Designing a minibinder against a DUF1826 protein from Balneatrix alpica

The target is a DUF1826 domain-containing protein from Balneatrix alpica, or possibly one domain of it, and the binder is a helical miniprotein of 89 residues. All structures and outcomes here are computed predictions, and none comes from an experiment.

Target sequence: MRVADAWALSPLPALSQSLSPELSVCTDILKDEVNLVLWQRRLTPEVADFAARLAEDGDGHWLLTLAVREEDEQVELADWLSHASHWPGYQAFIDDVAELCSLYACLLGAKTLGLRLRSLDHAQCPRWHVDQVSVRLVCAYHGPGPQWVPARQARTLSAPNQQPVEVRQAGCGEVAWLKGERWLTQAGADYQGQGIVHRSPPLAQGQRRLLLTLDWLE

Starting design: MEEILEKLEELRRLVHDEEYNDLDELIAILRELMREFIDRAGLDDDFQEVFFDRLSSLDDKRKRESLKRIIRFLMFMVRYEERERERER

Computed backbone of the complex, before any changes:
């Protein structure tokens, strides 16, 4: 290794992933060494049943840009998904999504969110990748959550025939925070090479998925 | 839990008041409120370090912005824990 190459290969920080059923684990996403957080919550039956019905109702893609109210970190979801507003669990589902929006906003200080909800019956993004965003929140309200690999193993996945030795997966209803390459560390450094490598899991025949994604727009 | 939220609302008003500059006092009060909440909720206190570990070393502008976020997140946690207790029977 040349001396100039040693500069380019300066050691990256040891990266870790934080998993817990406790809401407080979400604060770990503020640590630069943590590139994934998984809040291992369970959905109430009411929310889960609504989500299952919405996923089975057909394909859907709902995209919103939401302004976060400065005084209380709330977002407005009035009239969203109004075609399902008569279904049992509608308000519980809307309240749960709004709560995730508030959590995302208050923890990161976001003023504007991108919200995407997708109902699908096939693999959406099956290739291992790192997002080109600062941090994305993902929750599968129905079906499997995202899969990821530990950072060290992920760096060795460049070969076409290489398979990861360890693949981790979020369960249904669990909330995943996924750091991407545009995260800025507390020292102001970029996060290149440190974002979490992940993918959408493949879906079995007949399996459907309802996936929420939150992005930090401002 | 209502008492904690009332105190947090007072801290929120102070941190938004640009004429109020004793930010180290706000840090101390917020730290004690967070400890009180953690004790009442029966939570591990390990997560406190995320918020306070570097806070005192920041300049006043960054310190104030961090305090705003910490206060809002703690209010979120308090409200969440109260709702979860109401759901448990």
């Amino acid at each position: 290794m040349r001396v100039a190459d040693a500069w380019a290969l300066s050691p990256l920080p040891a990266l870790s992933q934080s998993l817990s059923p406790e809401l407080s684990v979400c604060t770990d996403i503020l640590k630069d060494e943590v590139n994934l957080v998984l809040w291992q919550r369970r959905l109430t039956p009411e929310v889960a049943d609504f989500a299952a019905r919405l996923a089975e109702d057909g394909d859907g893609h709902w995209l919103l840009t939401l302004a976060v109210r400065e005084e209380d970190e709330q977002v407005e979801l009035a009239d969203w998904l109004s075609h399902a507003s008569h279904w049992p669990g509608y308000q519980a589902f809307i309240d749960d999504v709004a709560e995730l929006c508030s959590l995302y906003a208050c923890l990161l200080g976001a003023k504007t969110l991108g919200l995407r909800l997708r109902s699908l019956d096939h693999a959406q993004c099956p290739r291992w990748h790192v997002d080109q965003v600062s941090v994305r929140l993902v929750c599968a309200y129905h079906g499997p959550g995202p899969q990821w690999v530990p950072a060290r193993q992920a760096r060795t996945l460049s070969a076409p025939n290489q398979q990861p030795v360890e693949v981790r997966q979020a369960g249904c209803g669990e909330v995943a925070w996924l750091k991407g390459e545009r995260w800025l560390t507390q020292a102001g450094a970029d996060y290149q090479g440190q974002g979490i490598v992940h993918r959408s899991p493949p879906l079995a025949q007949g399996q459907r998925r309802l996936l929420l994604t939150l992005d930090w727009l401002e | 839990m209502e008492e904690i939220l009332e105190k947090l609302e007072e801290l929120r008003r102070l941190v938004h008041d640009e004429e109020y500059n004793d930010l180290d006092e706000l840090i101390a009060i917020l730290r004690e409120l967070m400890r009180e909440f953690i004790d009442r909720a029966g939570l591990d206190d390990d997560f406190q370090e995320v918020f306070f570990d570097r806070l005192s070393s920041l300049d006043d502008k960054r310190k104030r912005e961090s305090l705003k976020r910490i206060i809002r997140f703690l209010m979120f946690m308090v409200r969440y824990e109260e709702r979860e207790r109401e759901r448990e029977r």

The starting design lays its helix 4 across two helical stretches of the target. Binder F73 rests on target T27, L103, C106 and L107, binder F76 on target L23, E99, S102, L103 and C106, and binder Y80 on target L23, W39 and E99. Binder M77 meets target S24. From helix 3, binder F47, V50 and F51 touch target S24, K31 and T27 respectively.

Binder arginines supply the polar contacts around this patch. R72 and R83 form salt bridges with target E73 and E99, R69 hydrogen bonds to the backbone of target L107, and R54 to target Q186. Each variant edits the working design, meaning the best binder so far.

1. R87->Y leaves predicted affinity about the same. The arginine, near the end of helix 4, only grazes target T44, and the tyrosine finds no lasting partner. The position is probably too peripheral for this swap to matter, and the edit is not kept.

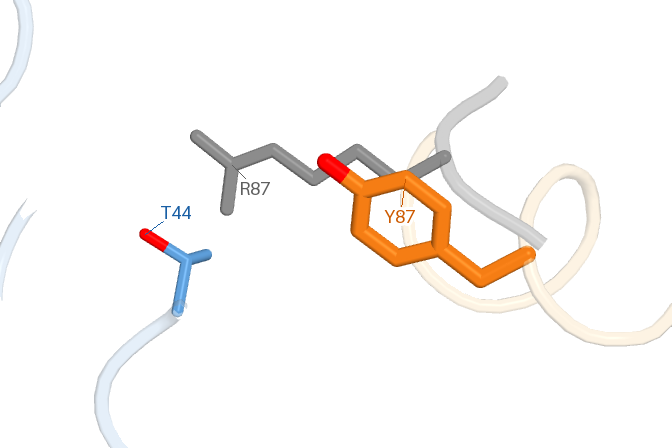
R87->Y near target T44, with the old side chain in gray, the new one in orange and the target in blue. Dashes in these pictures mark polar contacts in a single prediction; some don't hold up in repeat predictions, and the text doesn't count them.

2. L43->I + R69->E is expected to reduce affinity. Binder loop residue 43 merely trades a faint contact with target E22 for one with S24. At binder position 69, glutamate cannot donate the hydrogen bond that arginine makes to the backbone of target L107, and the bond from binder R54 to target Q186 also goes. This variant cannot separate the two edits, and both are dropped.

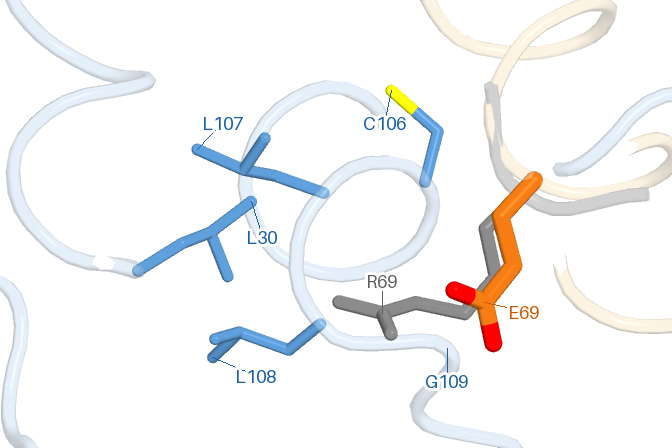
R69->E with target L30, C106, L107, L108 and G109.

3. With Y80->I, the modelled interface deteriorates. Tyrosine spans target L23, W39 and E99, while isoleucine reaches only L23. Contacts also shift elsewhere, and binder R72 loses its salt bridge to target E73. One reading is that a branched hydrocarbon suits this partly polar edge poorly, so Y80 stays.

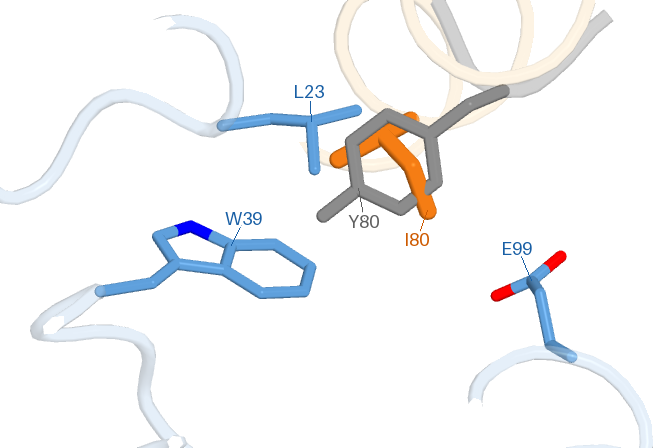
Y80->I beside target L23, W39 and E99.

4. Y80->H makes little difference to expected affinity. Histidine gives up target E99 but still lies against L23 and W39, which suggests that a smaller polar ring can do much of the tyrosine's job. The working design is unchanged.

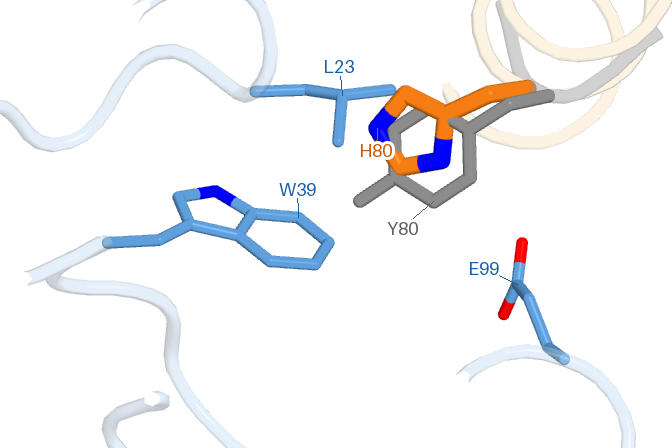
Y80->H beside target L23, W39 and E99.

5. V50->I leaves the modelled interface about as good as before. On helix 3, the extra carbon adds target L30 to the existing contact with K31. There seems to be room for it but no reward, and valine is retained.

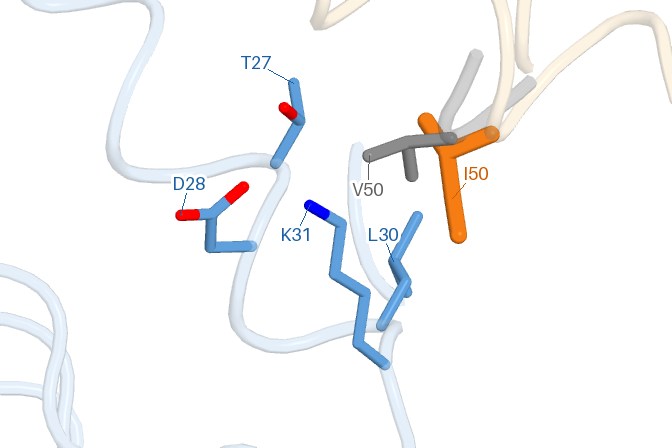
V50->I with target T27, D28, L30 and K31.

6. R72->N is expected to enhance affinity. This helix 4 position faces an acidic target loop, where arginine bonds to the backbone of E71 and pairs with E73. Asparagine instead sits against target D72 and E73 and hydrogen bonds to E73. Binder H16, F47 and F51 also gain contacts with target E71, T27 and L107 respectively. The shorter side chain may let the binder settle more snugly, outweighing the lost salt bridge. This becomes the working design.

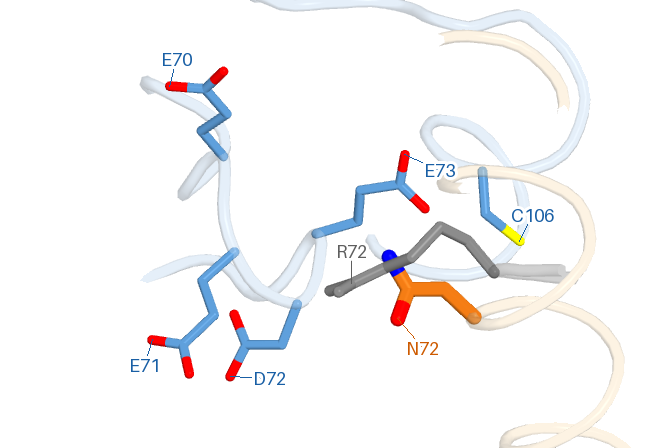
R72->N with target E70, E71, D72, E73 and C106.

7. F76->I + Y80->N has no clear effect on predicted affinity. In the working design, binder F76 touches target L23, E99 and L103, and isoleucine exchanges L23 for S102. Asparagine at binder position 80 keeps target L23 but loses W39. Meanwhile binder F73 reaches target L23 and binder R79 pairs with target E99. Gains and losses may cancel, and neither edit is kept.

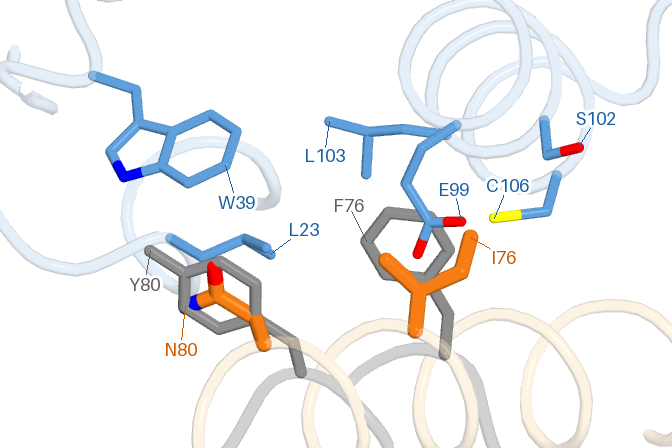
F76->I + Y80->N with target L23, W39, E99, S102, L103 and C106.

8. With F51->G, the modelled interface deteriorates sharply. Phenylalanine bridges target T27 and L107, and glycine has no side chain to replace it. Binder H16 and K68 also lose their hold on target E71 and E70. An emptied hydrophobic site is the likely cause, perhaps compounded by glycine loosening helix 3. The edit is discarded.

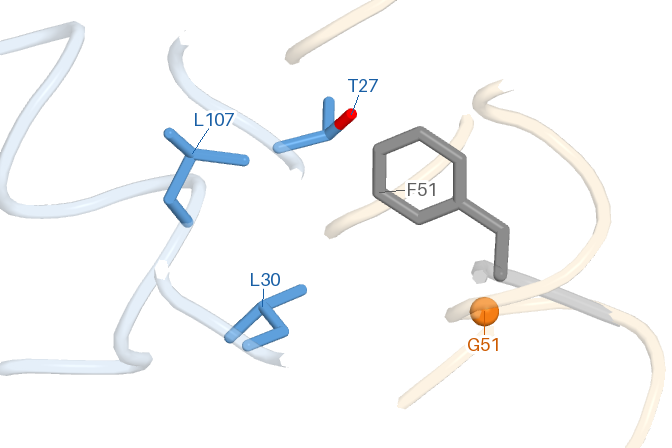
F51->G with target T27, L30 and L107.

9. F76->Q + R83->L is expected to reduce affinity greatly. Glutamine hydrogen bonds to target S102 but abandons the ring's contacts with L23, E99 and L103. Leucine at binder position 83 loses the salt bridge to target E99 and finds nothing in its place. A polar group in the hydrophobic patch and a missing charge pair are both plausible costs, and neither edit goes forward.

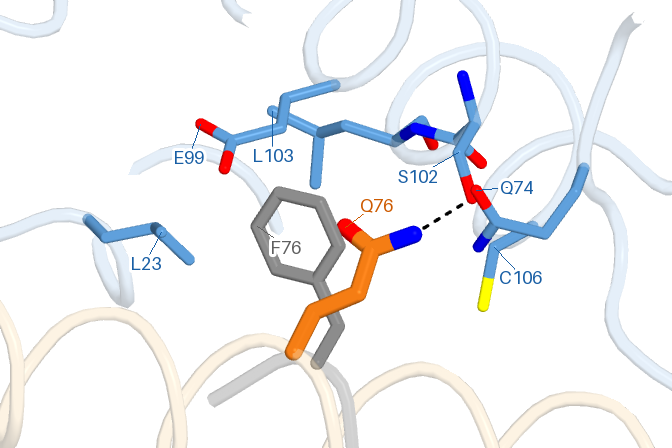
F76->Q with target L23, E99, S102, L103 and C106 among the residues shown.

10. Under V50->R + F73->M, predicted affinity falls steeply. Arginine loses the valine's contact with target L30. Methionine keeps target C106 and L107 but no longer reaches T27 and L103, and binder F51 comes away from target L107. The central packing appears to thin out, though either edit could be mainly responsible. Both are rejected.

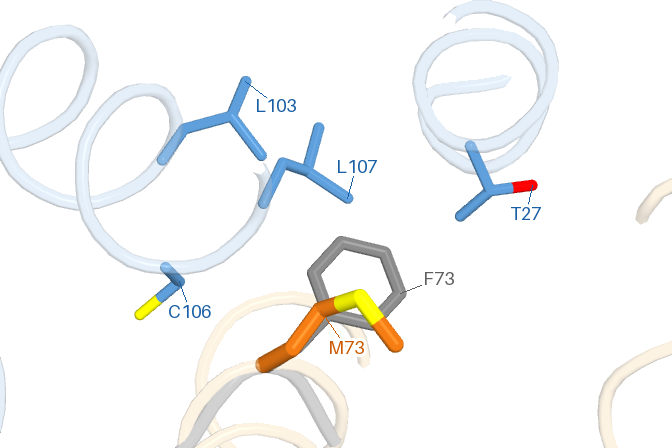
F73->M with target T27, L103, C106 and L107.

11. With F76->L, the modelled interface improves. Leucine holds target L23, E99 and L103 and adds S102, while neighbouring binder F73 extends to target L23. Leucine may fit this site better than the bulkier ring while keeping it hydrophobic. The working design now carries R72->N + F76->L.

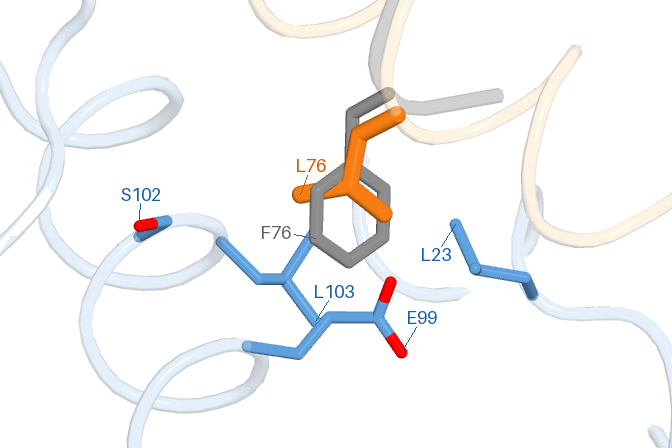
F76->L with target L23, E99, S102 and L103.

12. V50->I, on this newer background, leaves expected affinity essentially level. Valine touches target L30, and isoleucine adds T27 and K31. As in variant 5, touching more of the target does not by itself make a better design, and V50 remains.

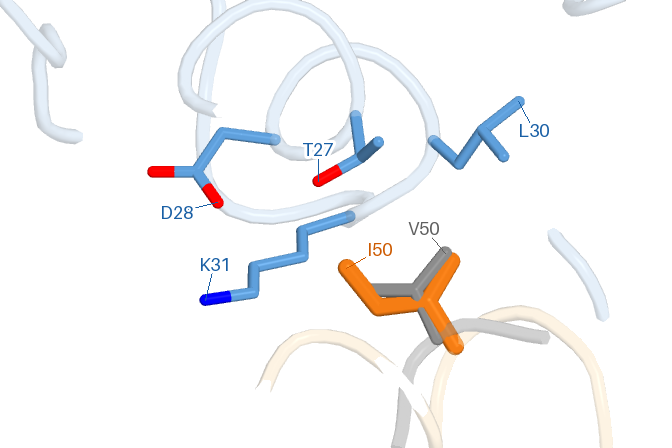
V50->I beside target T27, D28, L30 and K31.

13. V50->F + L76->V makes the modelled interface deteriorate severely. Phenylalanine touches only target L30, as valine does. At binder position 76, valine keeps target E99 but loses L23, S102 and L103, and binder K68 loses its salt bridge to target E70. Valine is plausibly too short for this site, although the bulky ring on helix 3 may also contribute. The pair is dropped.

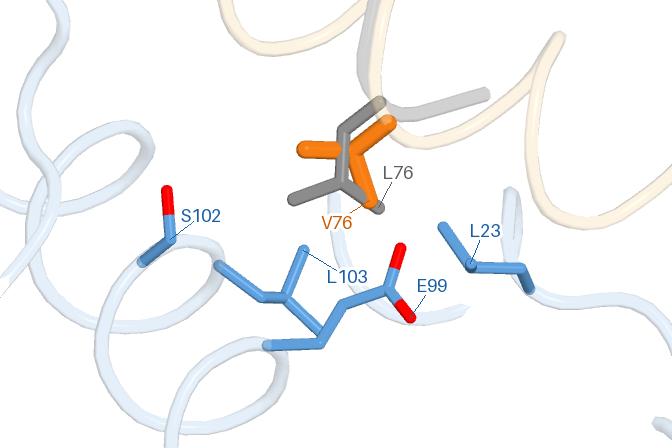
L76->V with target L23, E99, S102 and L103.

14. R69->E alone leaves predicted affinity roughly where it is. Arginine bonds to the backbone of target C106 and L107. Glutamate loses those bonds, keeps contact with target G109 and sits near the like charge of target E73. These changes look unfavorable, so the contacts do not explain the tolerance. The background differs from variant 2, so that result cannot simply be blamed on L43->I. R69 stays.

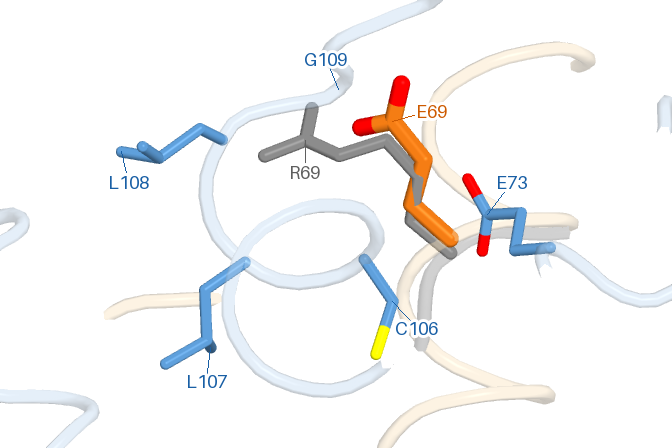
R69->E with target E73, C106, L107, L108 and G109.

15. R12->K is expected to reduce affinity. From helix 1, both side chains only brush target E71 and D72. Elsewhere, binder N72 packs less against target E73, and binder F73 loses target C106. Nothing at the edited position accounts for the result, so the effect may be indirect. Arginine is kept.

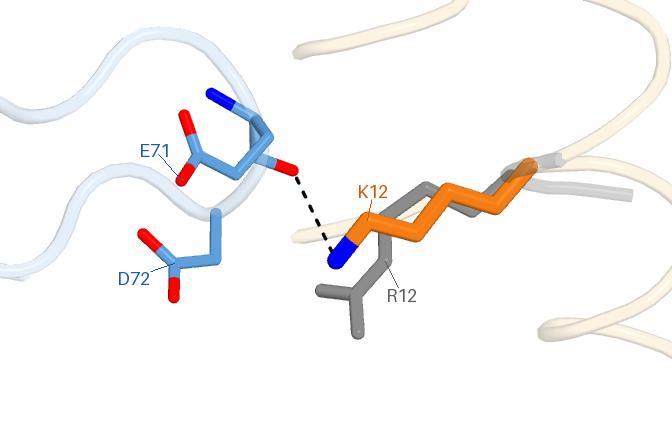
R12->K near target E71 and D72.

16. With F51->Y, the modelled interface deteriorates. Tyrosine touches target T27 and L107 just as phenylalanine does, but binder N72 and F73 lose their packing against target E73 and C106. The added hydroxyl may be awkward to accommodate in this largely nonpolar site, nudging the binder out of position. The edit is not adopted.

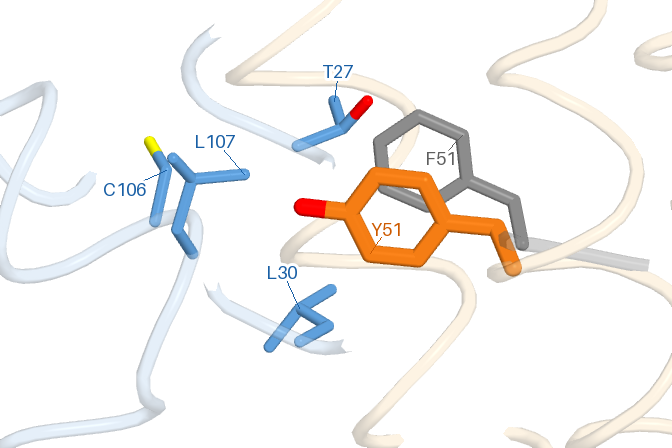
F51->Y with target T27, L30, C106 and L107.

17. M77->V is expected to reduce affinity by a wide margin. Methionine reaches from helix 4 to target S24, whereas valine only skims L23. Binder F47 also leaves target S24, which now hydrogen bonds to the backbone of binder A41 and G42. This suggests that the short, branched side chain leaves a gap and that the new bonds do not make up for it. M77 stays.

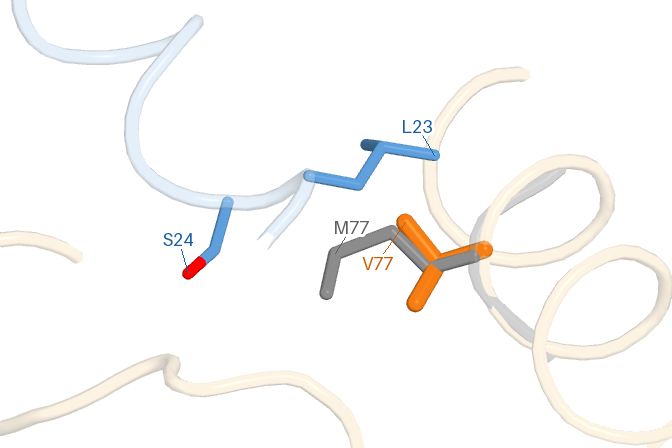
M77->V beside target L23 and S24.

18. With H16->F + F51->M, the modelled interface improves. On helix 1, phenylalanine covers target E70 as well as the E71 that histidine touches. Methionine preserves the contacts with target T27 and L107, and binder V50 gains target T27. Binder K68 swaps its salt bridge with target E70 for a bond to that residue's backbone. Broader cover of the loop, a more flexible side chain on helix 3, or both could explain the gain. Both edits are kept.

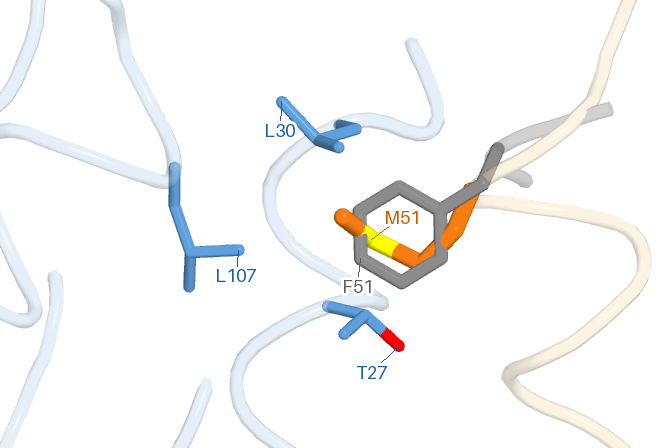
F51->M with target T27, L30 and L107.

The best design overall is variant 18, which carries H16->F + F51->M + R72->N + F76->L. Its interface is predicted with confidence and is far better in the model than that of the starting design.

Final design: MEEILEKLEELRRLVFDEEYNDLDELIAILRELMREFIDRAGLDDDFQEVMFDRLSSLDDKRKRESLKRIINFLMLMVRYEERERERER

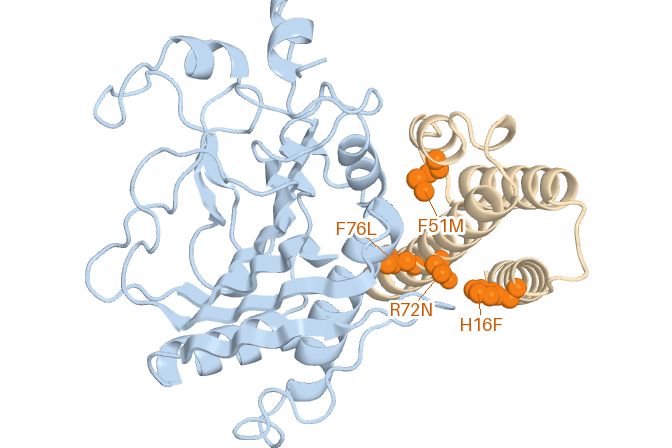
The final complex, with the target in pale blue, the binder in pale orange and the side chains that differ from the start as orange spheres.

The predictions favor a well-fitted hydrophobic core over target L23, S24, T27, L103, C106 and L107, supplied by binder positions 47, 51, 73, 76 and 77. Leucine does better than phenylalanine at 76, and methionine does far better than valine at 77. Position 51 favors a sizeable nonpolar side chain, phenylalanine or methionine, over glycine or tyrosine. Binder F73 is worth keeping for its broad reach. Methionine at 73, glutamine or valine at 76, and arginine or phenylalanine at 50 are best avoided, though each appears only in a paired edit. Valine and isoleucine serve about equally at 50.

At the target's acidic loop, E70 to E73, the predictions favor asparagine over arginine at binder position 72, so opposite charge is not automatically the best choice. They also prefer arginine to lysine at binder position 12, and favor F16 when it comes with M51. At the other edge, binder position 80 does better with tyrosine or histidine than with isoleucine against target L23 and W39, and the best design retains the salt bridge from binder R83 to target E99.